Designing a minibinder for an Activator of Hsp90 ATPase homologue

The target is an Activator of Hsp90 ATPase homologue 1/2-like C-terminal domain-containing protein from Actinomycetes.

Target sequence: MHVSAETVVPAPPGRVWELVTTPEGFARWYAFGGATIDLRPGGTMALRWDEHGVSAARVVDVQEGRLWSFRWEPGPGALVEISLLPAADGTDVRIVESGDLEDPGLSEMAWQSALGLLRDLALRED

Starting binder sequence: NSEAQLFMVLSSLPALFRRYSEDYPEFYKKFLKIKNDESLSNSEKIKKFKKLYKEFEEAIEEEEQ

All structures and binding effects here are computed predictions, which only experiments could confirm.

1. Q: What follows from swapping the starting binder's serine 2 to leucine, glutamine 5 to glutamate and serine 12 to isoleucine?

A: The variant comes out far ahead in the prediction and becomes the parent, the design on which further swaps are made. In the first helix, Ile12 trades a hydrogen bond to target Ser113 for packing against target Tyr30, Ser113 and Ala114. Leu2 hydrogen-bonds to target Glu102 through its backbone, while Glu5 loses a hydrogen bond to target Glu97 but still touches Leu106. Better nonpolar burial at position 12 may explain the gain, though no swap is tested alone.

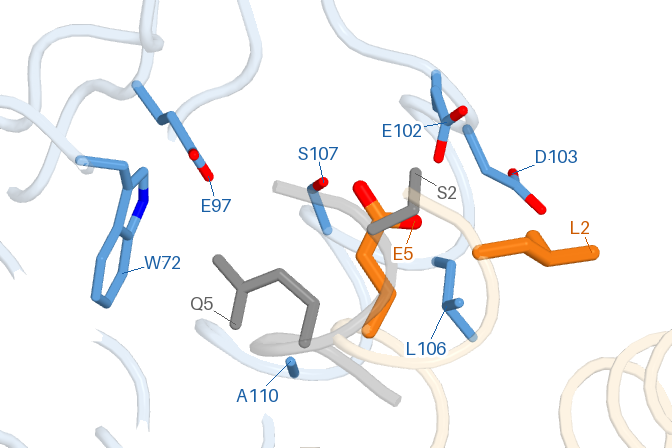
Glutamine 5 to glutamate and serine 2 to leucine, near target Glu97, Glu102 and Leu106, with old side chains gray, new ones orange and target residues blue. Throughout, dashed lines are the polar contacts of just the one model drawn; the text counts only contacts that most of the models share.

2. Q: How does the binder fare with serine 11 to lysine?

A: This swap is predicted to be very harmful, so Ser11 stays. The serine nestles against target Trp49 and Asp50, hydrogen-bonding to the latter. Lysine forms a salt bridge with Asp50 and reaches target Phe32, but binder Leu10 and Ala15 lose their contacts with target His52 and Phe32, respectively. The longer side chain probably unsettles its neighbors by more than the charge pair repays.

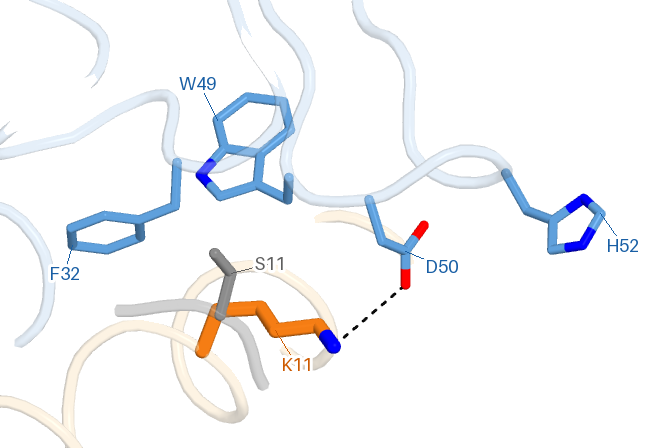
Serine 11 to lysine, beside target Phe32, Trp49, Asp50 and His52.

3. Q: What does lysine 50 to glutamine do in the binder's third helix?

A: It is predicted to be harmless, with no clear gain, and the parent stands. A hydrogen bond replaces the salt bridge to target Asp103, and glutamine keeps the contact with target Leu106 while adding Met109. A positive charge appears dispensable here.

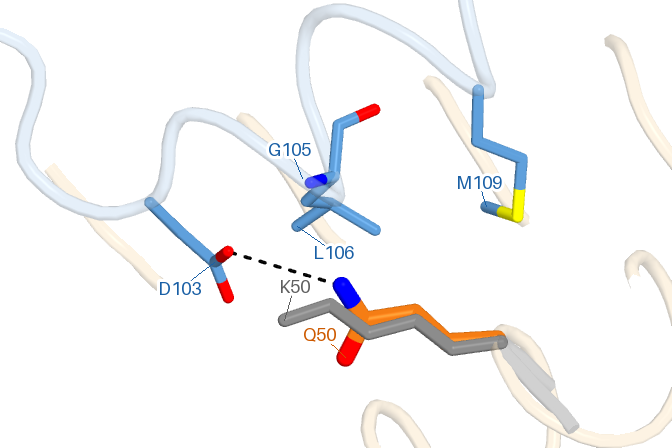
Lysine 50 to glutamine, with target Asp103, Leu106 and Met109.

4. Q: What happens with binder glutamate 5 to methionine, leucine 16 to asparagine and arginine 19 to histidine?

A: The variant comes out behind in the prediction and is dropped. Met5 adds target Asp103 to its Leu106 contact. Asn16 still lies against target Ser113 and Leu117, now hydrogen-bonding to the serine, and His19 turns the salt bridge with target Asp120 into a hydrogen bond. Placing a polar amide against greasy Leu117 may be costly, but the three effects cannot be separated.

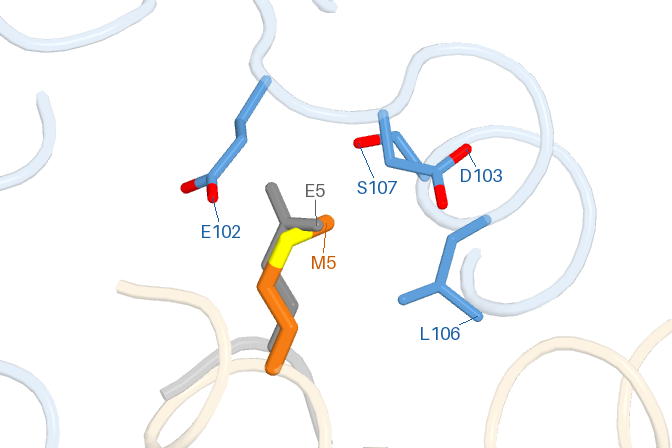
Glutamate 5 to methionine, near target Glu102, Asp103 and Leu106.

5. Q: What is the effect of binder phenylalanine 7 to threonine, lysine 35 to glutamine and lysine 50 to tryptophan?

A: Together they are predicted to be very harmful, and none is kept. Phe7 covers target Trp49, His52 and Gly53, whereas Thr7 reaches only His52. Position 35, in the second helix, grazes target His52 either way. Trp50 abandons target Asp103 and Leu106 for Met109. Since the harmless glutamine keeps both partners, their loss is a plausible contributor.

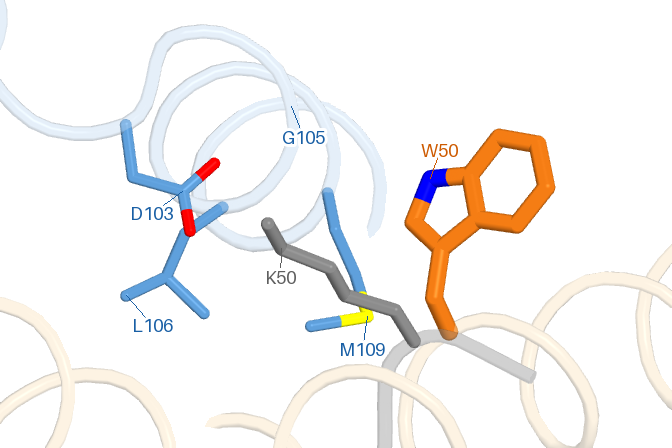
Lysine 50 to tryptophan, beside target Asp103, Leu106 and Met109.

6. Q: How does asparagine 1 to alanine affect the binder?

A: The prediction is essentially level, and Asn1 remains. Either residue only brushes target Glu102 from the tip of the chain, so there seems little to gain or lose.

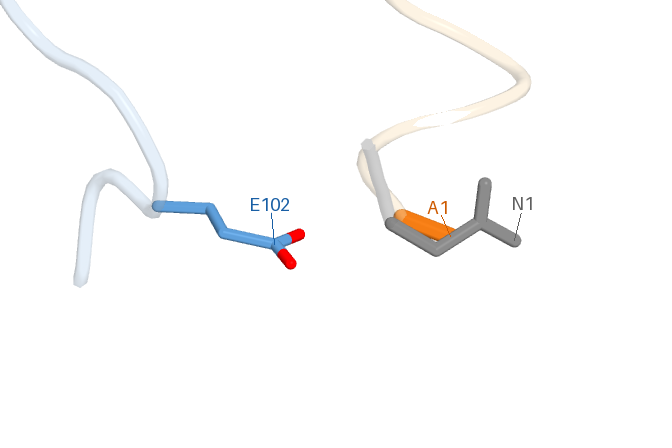
Asparagine 1 to alanine, next to target Glu102.

7. Q: What comes of binder glutamate 5 to glutamine, lysine 50 to glutamine and glutamate 57 to lysine?

A: The set is predicted to be harmless but no real help, leaving the parent in place. Gln5 rests on target Leu106 as glutamate does, and Gln50 again hydrogen-bonds to target Asp103. Lys57 turns a faint contact with target Gln112 into a hydrogen bond, which may be too exposed to add much.

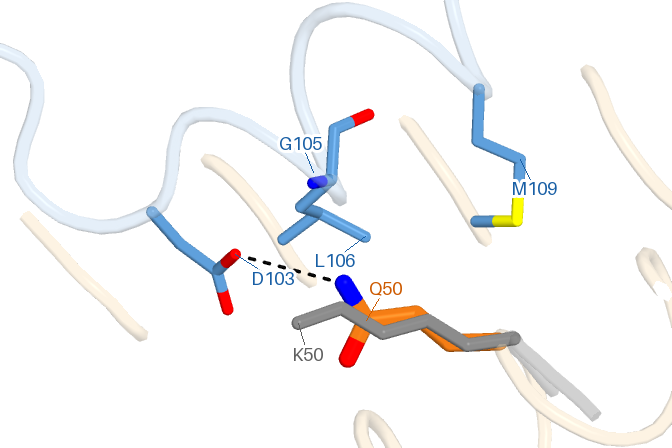
Lysine 50 to glutamine, among target Asp103, Gly105, Leu106 and Met109.

8. Q: How does the binder respond to isoleucine 12 to tryptophan, arginine 19 to asparagine and tyrosine 53 to phenylalanine?

A: The variant falls far behind in the prediction and is discarded. The model cannot place it reliably on the target, so its contacts are unknown. In the parent, Ile12 fits among target Tyr30, Ser113 and Ala114, Arg19 pairs with target Asp120, and Tyr53 lies along target Met109 and hydrogen-bonds to Gln112. Tryptophan may be too large for the space at 12, though the other swaps also remove polar groups that the parent uses.

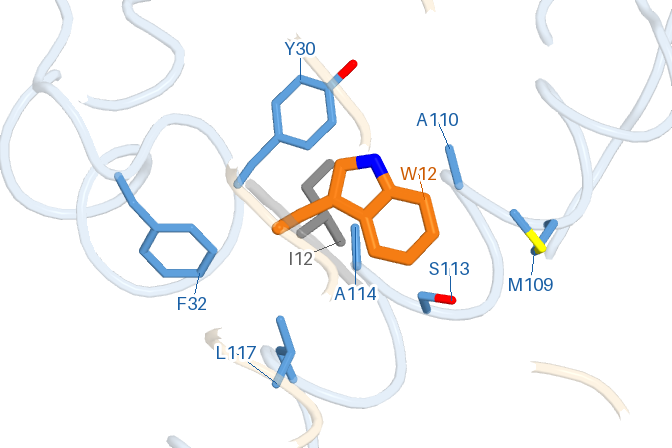
Isoleucine 12 to tryptophan, with target Tyr30, Phe32, Ser113 and Ala114.

9. Q: Where do binder phenylalanine 7 to leucine, leucine 16 to alanine and lysine 35 to leucine lead?

A: They are predicted to be very harmful, so the parent is unchanged. Leu7 keeps target His52 but loses Trp49 and Gly53, and Leu35 makes no lasting contact. Ala16 still touches target Leu117 but no longer Ser113. Both variants that replace Leu16 fare poorly, hinting that its nonpolar bulk matters, although neither isolates it.

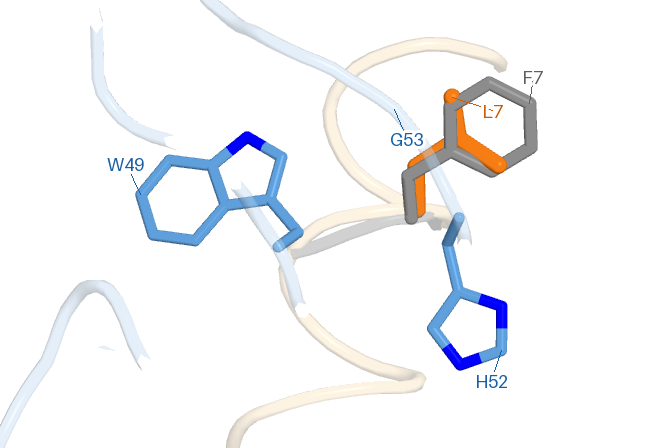
Phenylalanine 7 to leucine, facing target Trp49, His52 and Gly53.

10. Q: What results from binder leucine 2 to isoleucine, arginine 19 to threonine and lysine 35 to glutamine?

A: The variant is about even with the parent in the prediction and is not adopted. Ile2 loses the backbone hydrogen bond to target Glu102, and Gln35 stays marginal. Thr19 touches target Asp120 without a salt bridge, but also removes a positive charge near target Arg124. Lost attraction and relieved repulsion may roughly cancel.

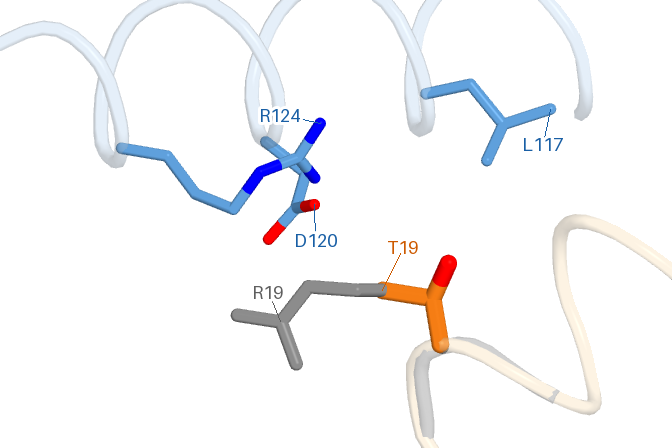
Arginine 19 to threonine, near target Leu117, Asp120 and Arg124.

11. Q: What does the binder's methionine 8 to arginine do?

A: This swap is predicted to be helpful, and the variant becomes the parent. Methionine simply leans on target Tyr30 and Trp49. Arginine lies against target Trp49 and Trp72, hydrogen-bonds to Tyr30 and Ser107, and forms a salt bridge with Glu97. Its long stem and charged tip seem well matched to an aromatic pocket containing an acid. Nearby, binder Glu5 leaves target Leu106 and gains a hydrogen bond to the backbone of target Glu102.

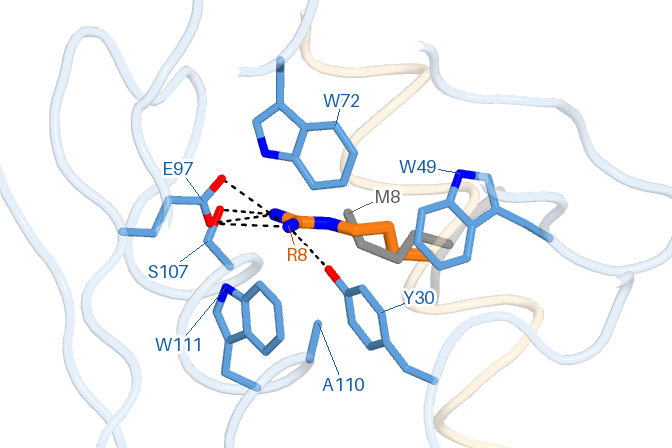
Methionine 8 to arginine, among target Tyr30, Trp49, Trp72, Glu97 and Ser107.

12. Q: How does the binder fare with asparagine 1 to serine?

A: The swap is predicted to be neutral and is not carried forward. Like asparagine, serine hardly meets target Glu102, consistent with a terminus that contributes little.

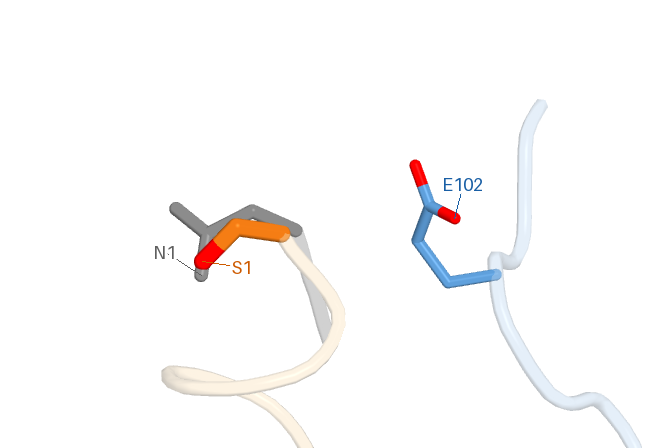
Asparagine 1 to serine, beside target Glu102.

13. Q: What happens with binder alanine 15 to tyrosine, lysine 35 to proline and lysine 50 to arginine?

A: The prediction puts this variant far behind, and it is set aside. Tyr15 adds target Leu117 to its Phe32 contact. Arg50 keeps the salt bridge to target Asp103 but loses Leu106 and Met109. Pro35 has no stable target contact and, lacking a backbone amide hydrogen, could distort the second helix. That distortion, the lost packing or crowding by tyrosine could each contribute.

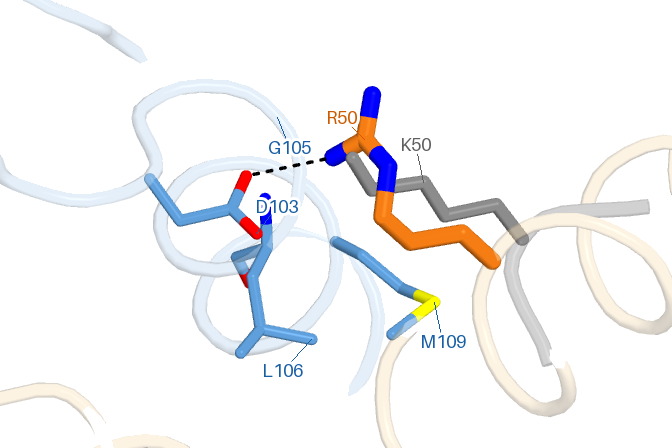
Lysine 50 to arginine, with target Asp103, Gly105, Leu106 and Met109.

14. Q: What is the effect of binder alanine 4 to methionine, phenylalanine 7 to glycine and valine 9 to alanine?

A: The variant comes out ahead in the prediction, and all three swaps pass into the new parent. Met4 reaches target Trp72, where alanine only skims target Ser55. Gly7 gives up nearly all contact with target Trp49, His52 and Gly53, and Ala9 keeps target Leu106 but loses Met109. Binder Arg8 gains packing against target Tyr30 and Ala110, so the smaller neighbors may let the helix settle better. No swap can be credited alone, but losing the Phe7 ring is probably not enough to explain the setbacks in variants 5 and 9.

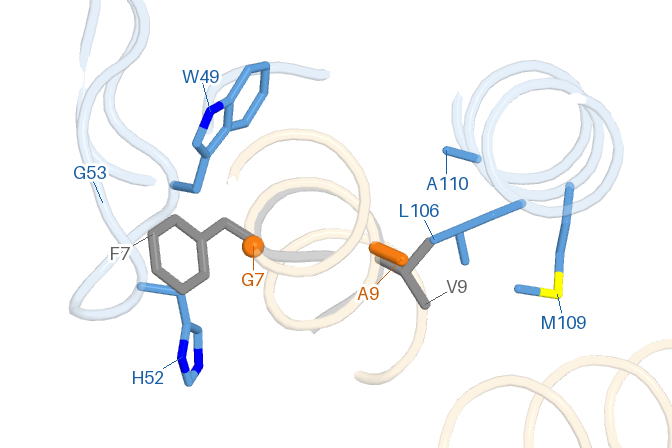
Phenylalanine 7 to glycine and valine 9 to alanine, near target Trp49, His52, Leu106 and Met109.

15. Q: What follows from binder asparagine 1 to serine, lysine 35 to glutamate and asparagine 42 to aspartate?

A: These swaps are predicted to be harmless, without a clear benefit, so the parent holds. Positions 1 and 35 remain at the fringe, by target Glu102 and His52 respectively, and position 42 makes no consistent contact before or after. The altered charges probably lie too far out to matter.

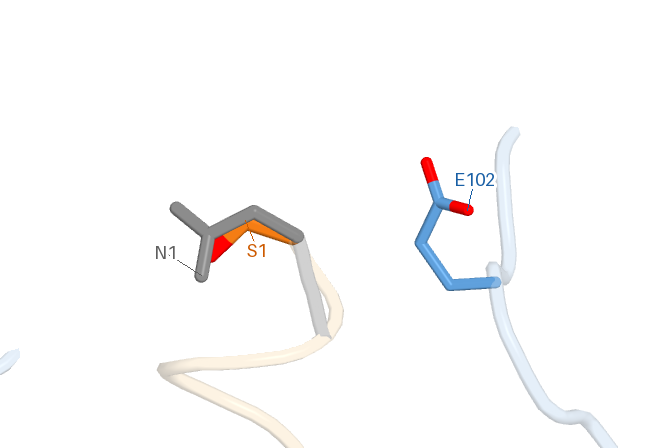
Asparagine 1 to serine, with target Glu102.

16. Q: How does glutamate 5 to leucine affect the binder?

A: It is predicted to be harmful, and Glu5 is retained. Glutamate hydrogen-bonds to the backbone of target Glu102 and Asp103 while resting against Leu106, and leucine keeps only the Leu106 contact. Binder Met4 also loses target Trp72, and binder Arg8 loses its hydrogen bond to target Tyr30. A polar tip at position 5 seems to help seat this end of the helix, which fits the earlier results with glutamine and methionine.

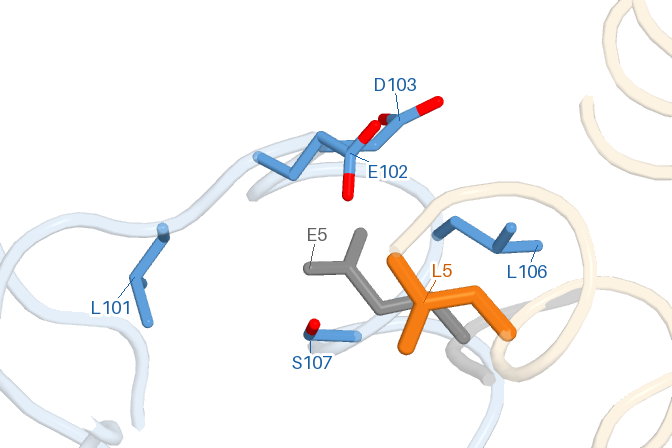
Glutamate 5 to leucine, beside target Glu102, Asp103 and Leu106.

The best design overall is variant 14, which combines the swaps from variants 1, 11 and 14. It is far ahead of the start in the prediction, with a confidently modelled interface.

Final binder sequence: NLEMELGRALSILPALFRRYSEDYPEFYKKFLKIKNDESLSNSEKIKKFKKLYKEFEEAIEEEEQ

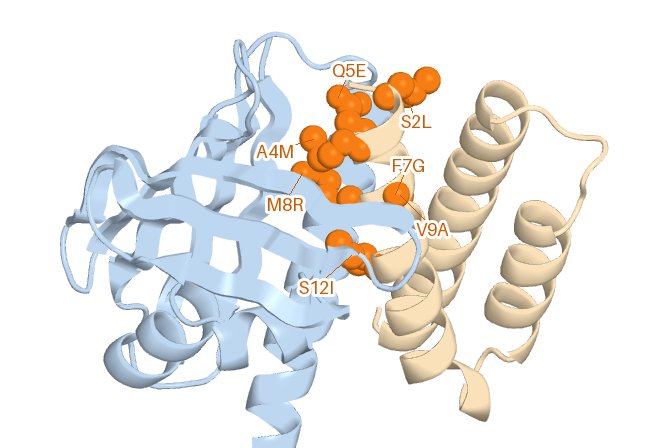
The whole final complex, with the target pale blue, the binder pale orange and side chains that differ from the start as orange spheres.

The predictions favor a binder whose first helix carries most of the interface. The clearest evidence, from single swaps, supports arginine at binder position 8 for the target's pocket of Tyr30, Trp49, Ser107 and Glu97, a polar residue such as glutamate at 5 for the backbone of target Glu102 and Asp103, and a small serine at 11 beside target Asp50.

Grouped swaps suggest medium-sized nonpolar residues on the binder: Ile12 against target Tyr30 and Ala114, Leu16 against target Leu117, and Met4 against target Trp72, accompanied by small residues at 7 and 9. In the binder's third helix, lysine or glutamine at 50 bridges target Asp103 and Leu106, while Tyr53 covers target Met109 and Gln112. Binder positions 1, 19, 35 and 42 tolerate some polar swaps.

The predictions argue against lysine at binder position 11 and leucine at 5. With less certainty, they also disfavor tryptophan at 12, a small or polar residue at 16, proline within the second helix, and side chains at 50 that lose touch with target Leu106.